Side-chain substitutions in a minibinder against a fungal hydrophobin

Target, a hydrophobin from Sordariomycetidae: MVKFAAIAAAAALAGQVTAQMPDTCFLRRSYCGGQLLSGSGQNYQNWEKRVDDALRADGLPIDGSHRYNTLFVCIGPTSLGVAQYCPAAGLACQPSNSDACGHNTALNSCCGRN

Starting minibinder, 70 residues: MKEFVKALRNADDEELAEIIEELDEEAKGMSLEEIKEMKEELAKHYKGNPNGSLWVVIRKFAIYEAEKQQ

This is the structural model for those sequences.
């Protein structure tokens, strides 16, 4: 009982306490590179590596635009896959709380119109 | 292969996470050629459902492939 309450409390605090990305992502959720790279220090370096690994695996250039404007999907707690480089479709990577995501699940980012 | 794809399609998020953990371990013992073959075989079953369990596993194999090439 107490342990489950602590887990629920941690989930409730994620959006209020920290400006940075948690150390792990949630499987199957999509994230913009800008969300993943929002932290600093070790958090930024860890997510930059995971972002770069995903770009490399998909054969994309590893540069600022591809890091920040690519839609990634969590494929393991510390592993990402490229879903789409949004600018190639004339779109922008829109965070999950954006109205620009068409079929909006509150948790998934998207490539969407500005 | 059909049975694995069926298991992926029926897996909830917790089951998929367990499958991913097992794949991460099994991939360590796979050759680059085996990884490429598995990726291609899984891709034949992909129906265009992004963020689905099969898509996630296909992307895992792309990561494994890139890691083996380093």
């Amino acid at each position: 009982m107490v342990k489950f309450a602590a887990i629920a409390a941690a989930a409730a605090l994620a959006g209020q306490v920290t400006a940075q990305m948690p150390d792990t992502c949630f499987l199957r959720r999509s994230y913009c590179g800008g969300q993943l790279l929002s932290g600093s220090g070790q958090n930024y370096q860890n997510w930059e590596k995971r972002v770069d690994d995903a770009l490399r695996a998909d054969g994309l250039p590893i540069d600022g635009s591809h890091r920040y404007n690519t839609l990634f999907v969590c494929i393991g707690p510390t592993s990402l896959g490229v879903a789409q480089y949004c600018p190639a479709a004339g779109l922008a990577c829109q965070p999950s709380n954006s109205d620009a995501c068409g079929h909006n699940t509150a948790l998934n980012s998207c490539c969407g119109r500005n | 292969m059909k049975e694995f794809v069926k298991a992926l399609r029926n897996a909830d998020d917790e089951e998929l996470a367990e499958i991913i953990e097992e794949l991460d371990e099994e991939a360590k013992g796979m050759s680059l050629e085996e990884i490429k073959e598995m990726k291609e075989e899984l891709a034949k079953h992909y129906k265009g459902n992004p963020n689905g369990s099969l898509w996630v596993v296909i992307r895992k194999f792309a990561i494994y492939e890139a890691e083996k090439q380093q």

The site on the target combined a strand surface (Arg28, Val73, Ile75 and Ser79 through Ala83), the loop residue Leu27, and a helix bearing Arg56, Ala57 and Asp58. The binder's second helix met Leu27 and Arg28, and a binder loop also reached Arg28. Its fourth helix lay across the strands and extended to the target helix.

All structures and binding outcomes described here were predicted by computer, and none was measured. Each trial made one substitution in the current lead, which at first was the starting design.

1. Arg59Phe replaced an arginine in the binder's fourth helix that formed a salt bridge with target Asp58 and rested against Ile75. Predicted binding was weaker. The variant could not be placed reliably on the target, though a rigid, uncharged ring was plausibly a poor partner for the aspartate.

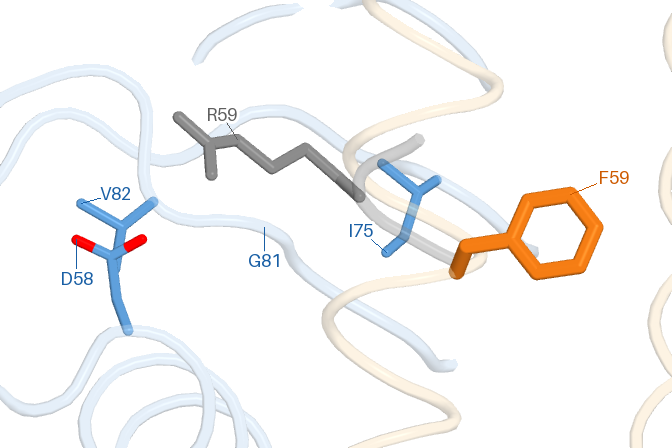
Arg59Phe overlaid on the lead's pose, with the old side chain gray, the new one orange, and target Asp58, Ile75, Gly81 and Val82 blue. Only one of the repeated predictions is pictured each time, with dashes for its possible hydrogen bonds; the description keeps to bonds found in a majority of the models.

2. Asn51Val changed a binder loop residue whose backbone made a hydrogen bond to target Arg28. This weakened predicted binding. No dependable arrangement of the complex emerged; valine branches close to the backbone and may have restricted the shape of the loop.

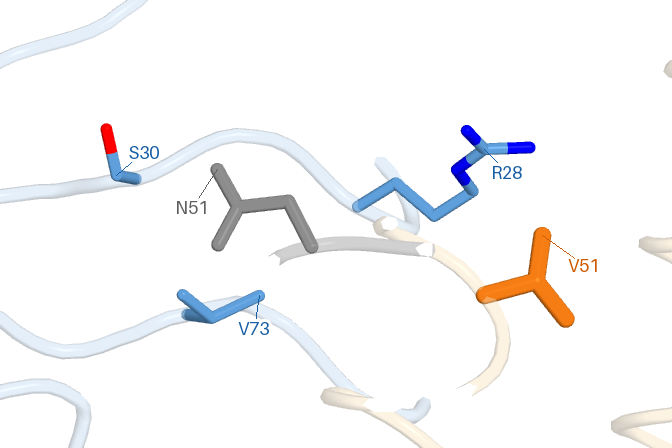
Asn51Val superimposed on the lead's pose, near target Arg28, Ser30 and Val73.

3. Gln70Trp put a large aromatic group at the binder's last residue, which had only grazed target Arg56. The variant was predicted to bind more weakly. Its position on the target was uncertain, and so marginal an original contact did not explain the loss.

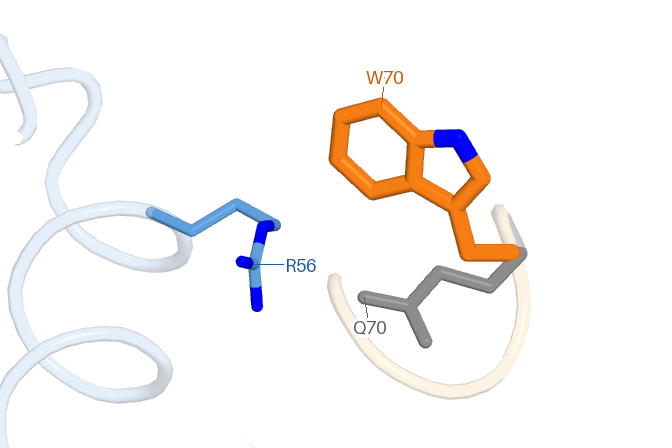
Gln70Trp overlaid on the lead's pose, beside target Arg56.

4. Arg59Leu exchanged the arginine that contacted target Asp58 and Ile75 for a shorter, nonpolar residue. Predicted binding was essentially unchanged, and the current lead was kept. The binder adopted a different pose in which Leu59 had no consistent target contact, so the result said little about leucine's fit at the original site.

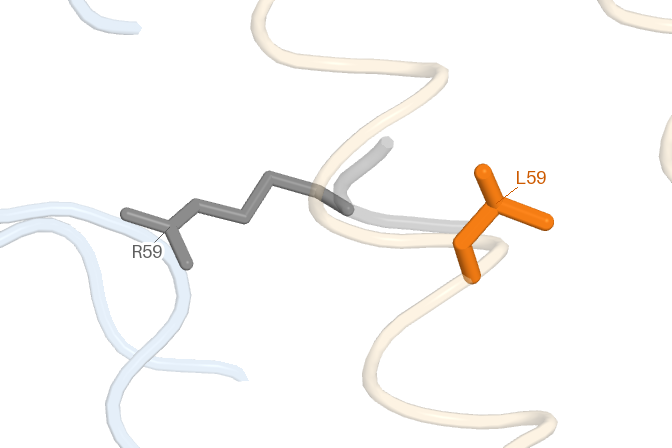
Arg59Leu with the earlier binder overlaid on the new pose and no target residue near enough to draw.

5. Gln70Tyr placed a phenol ring where the terminal glutamine had brushed target Arg56. Modelled binding weakened. No trustworthy pose was obtained, leaving it unclear why both aromatic residues fared poorly here.

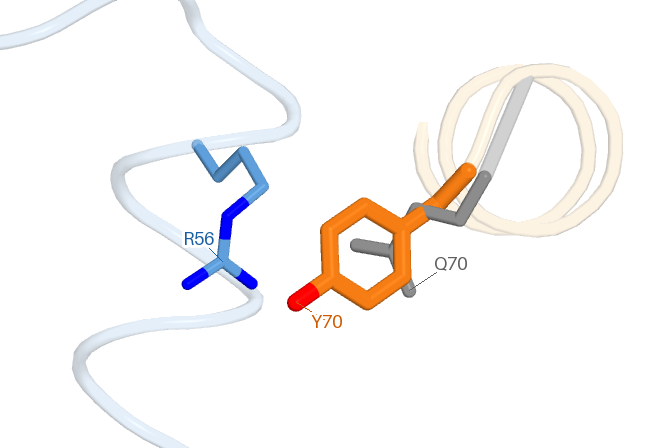
Gln70Tyr superimposed on the lead's pose, next to target Arg56.

6. Arg59Asn introduced a short, neutral amide in place of the arginine spanning target Ile75 and Asp58. The prediction was for weaker binding. The new contacts could not be established, but asparagine probably lacked the reach and charge to engage both residues.

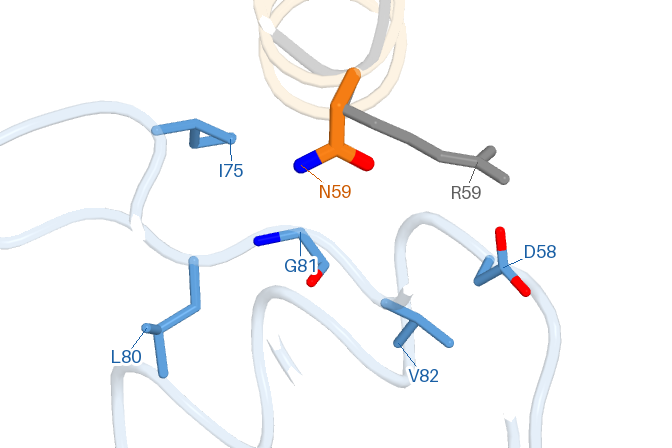
Arg59Asn overlaid on the lead's pose, with target Asp58, Ile75 and Leu80 through Val82.

7. Lys60Gln altered a fourth-helix lysine that lay against target Ile75 and hydrogen-bonded to Ser79. Predicted binding fell. The complex had no well-defined pose; glutamine can form hydrogen bonds, but may have been too short to reproduce this one.

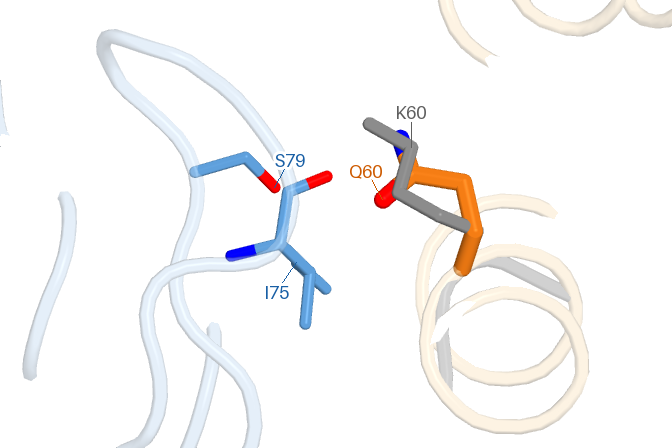
Lys60Gln superimposed on the lead's pose, near target Ile75 and Ser79.

8. Arg59Lys kept the positive charge at the position touching target Asp58 and Ile75, but traded a broad guanidinium group for a compact amine. Predicted binding became much stronger, and this variant became the current lead. Lys59 retained both contacts and added a hydrogen bond to the backbone of target Val82. Its smaller tip probably fitted between the acid and the strand, serving both at once.

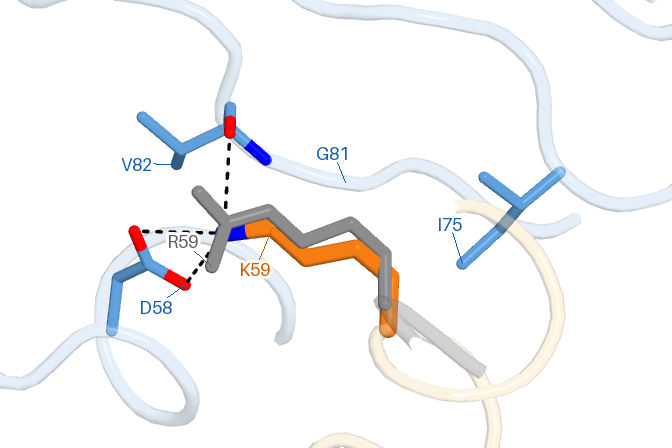
Arg59Lys with target Asp58, Ile75, Gly81 and Val82.

9. Gly52Ile added a branched side chain to a binder loop residue that was in faint contact with target Arg28. Binding was predicted to be much weaker. The binder shifted, Ile52 found no lasting contact, and binder Asn51 parted from target Val73. The loop may have needed glycine's small size or backbone freedom.

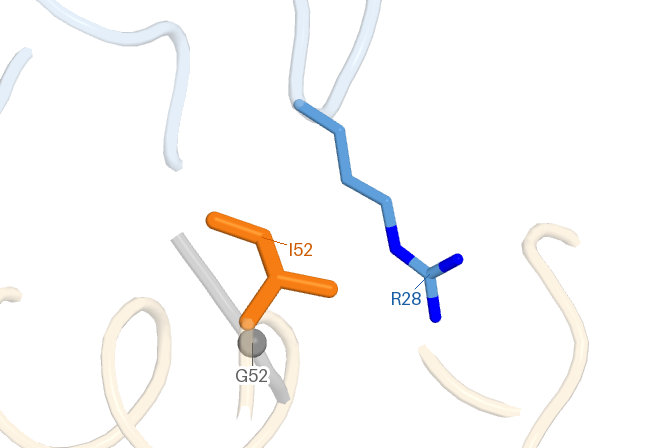
Gly52Ile beside target Arg28.

10. Val56Leu lengthened a fourth-helix side chain that sat against target Ile75. The result was weaker predicted binding. Leu56 touched both Ile75 and Leu27 of the target, and binder Ser53 gained a hydrogen bond to target Arg28, while binder Asn51 lost its contact with Val73. The added contacts may have come at the cost of a less comfortable fit.

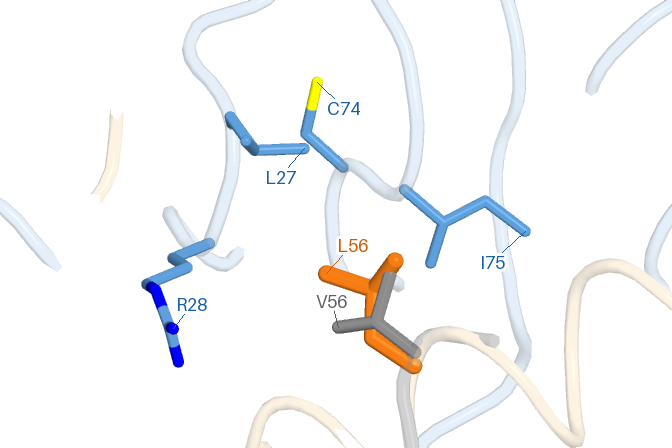
Val56Leu among target Leu27, Arg28, Cys74 and Ile75.

11. Trp55Glu put an acid in place of the fourth-helix ring covering target Val73 and Val82. Predicted binding dropped sharply. The pose moved, and Glu55 made no stable contact. Binder Lys59 now touched target Val73 but lost its bonds to Asp58 and the Val82 backbone. Tryptophan likely both buried the nonpolar valines and held the helix in register.

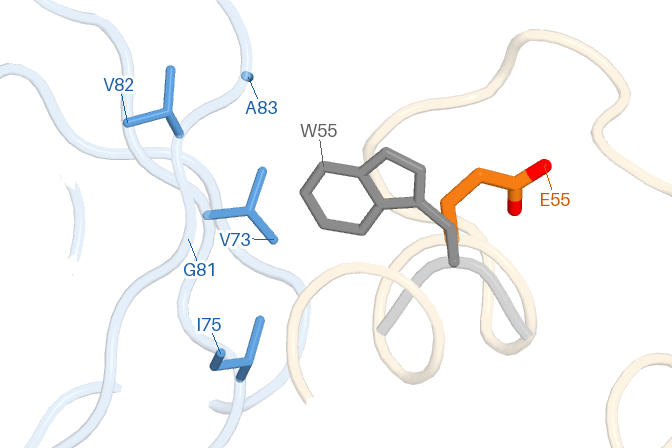
Trp55Glu with target Val73, Ile75 and Gly81 through Ala83.

12. Ser53Trp enlarged a small fourth-helix residue that just reached target Arg28. Computed binding was far weaker. Trp53 lay against Arg28, and binder Asn51 no longer touched target Val73. The bulky ring may have crowded an arginine that several other binder residues already engaged.

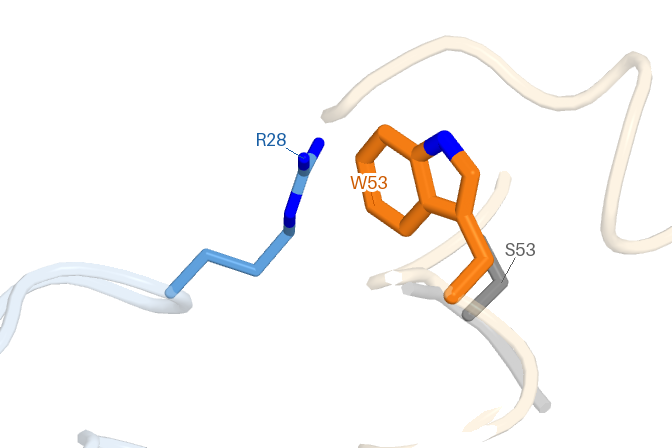
Ser53Trp next to target Arg28.

13. Lys60Leu made a purely nonpolar residue of the lysine contacting target Ile75 and Ser79. This greatly weakened predicted binding. Leu60 still met Ile75 but could not hydrogen-bond to Ser79. Together with the glutamine result, this suggested that the position needed both lysine's length and its charged tip.

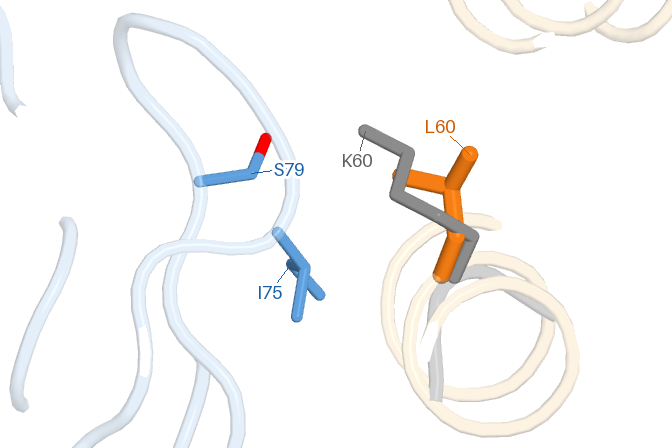
Lys60Leu with target Ile75 and Ser79.

14. Leu16Ile moved the branch point of a second-helix side chain nestled against target Leu27 and Arg28. Much weaker binding was predicted. The variant could not be positioned with any certainty. Since the two residues are isomers, the likely cause was shape, either at the interface or within the binder's own fold.

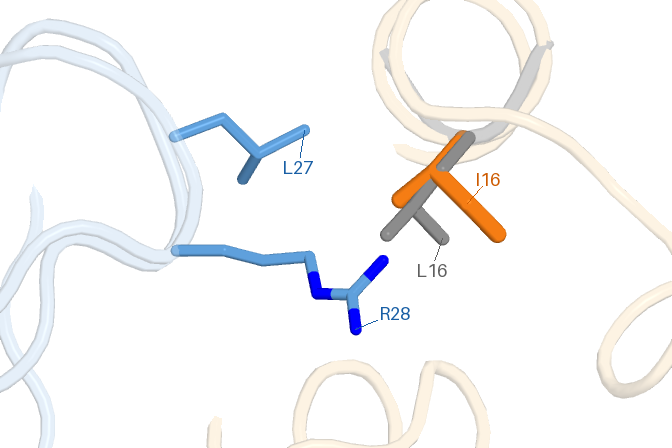
Leu16Ile overlaid on the lead's pose, near target Leu27 and Arg28.

15. Asn51Asp placed a negative charge in the binder loop. In the current lead, Asn51 hydrogen-bonded through its backbone to target Arg28, also bonded to that residue's backbone, and touched Val73. Predicted binding declined. Asp51 held no persistent target contact, despite carrying the charge opposite to arginine's. A carboxylate may have been costly to bury near the target's backbone and Val73.

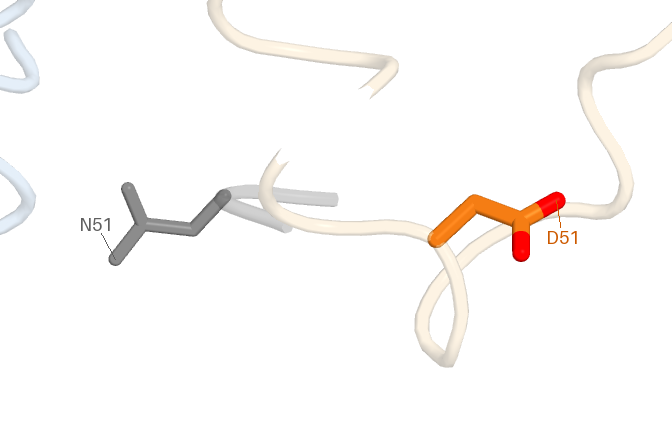
Asn51Asp with the earlier binder superimposed on the new pose and no target residue within drawing range.

16. Asn51Gly removed the side chain from the same loop residue, which contacted target Arg28 and Val73. Predicted binding was stronger, and the variant, which also carried Lys59, became the current lead. Gly51 kept only the hydrogen bond from its backbone to Arg28. Glycine's flexibility may have let the loop form that bond with less strain, outweighing the contacts given up.

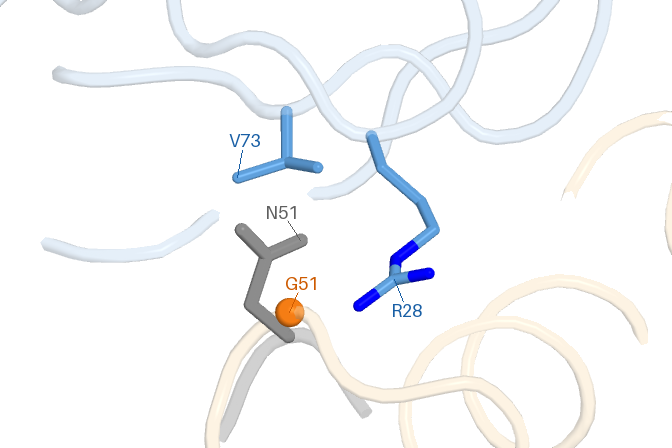
Asn51Gly with target Arg28 and Val73.

17. Lys59Trp substituted an indole ring for the lysine that engaged target Asp58, Ile75 and the Val82 backbone. Modelled binding became much weaker, so lysine stayed. Trp59 pressed against target Ala57, Asp58, Ile75, Gly81 and Val82, and binder Trp55 gained contact with Gly81. However, the salt bridge and hydrogen bond disappeared, and binder Ala66 left target Ala57. Broader packing apparently could not make up for those losses.

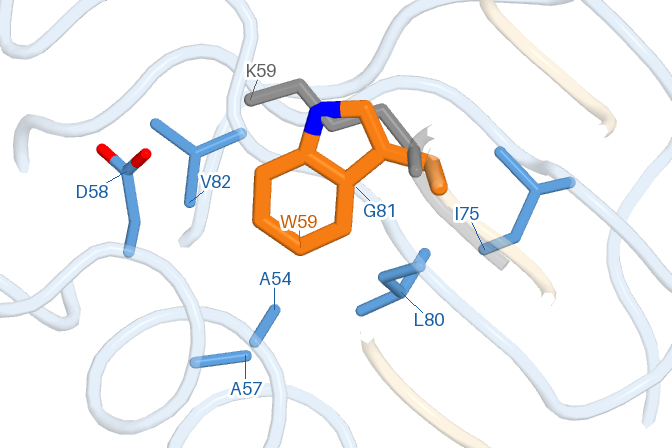
Lys59Trp among target Ala54, Ala57, Asp58, Ile75 and Leu80 through Val82.

The best design of the series carried Arg59Lys and Asn51Gly. It was predicted to bind much more strongly than the starting design, and its interface was modelled with confidence.

Final sequence: MKEFVKALRNADDEELAEIIEELDEEAKGMSLEEIKEMKEELAKHYKGNPGGSLWVVIKKFAIYEAEKQQ

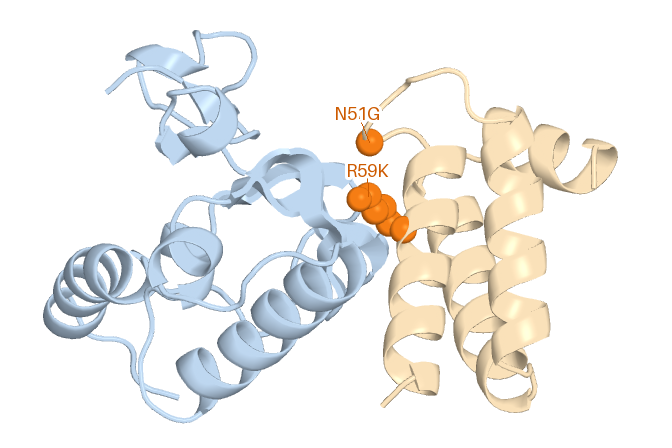
The final complex, with the target pale blue, the binder pale orange, and the Asn51Gly and Arg59Lys positions marked by orange spheres.

Against this hydrophobin, the predictions favored a closely fitted nonpolar core flanked by well-placed polar groups. In the final design, binder Trp55 covered target Val73, Val82 and Ala83, binder Val56 met target Ile75, and binder Leu16 lay against target Leu27 and Arg28. An acid at 55, a longer side chain at 56 and altered branching at 16 were all disfavored. Binder Asp13 paired with target Arg28, Ile20 touched target Leu27, and Ile63 and Ala66 rested on target Ala57, although none of these binder positions was varied.

At binder positions 59 and 60, the predictions favored lysines, whose hydrocarbon stems could lie on target Ile75 while their amines reached polar partners: Asp58 and the Val82 backbone for Lys59, and Ser79 for Lys60. Near target Arg28 they favored small binder residues, with glycine at 51 and 52 and serine at 53. They argued against bulk in that stretch, an acid at 51, and aromatic rings at 59 or 70, and they did not reward extra contact for its own sake.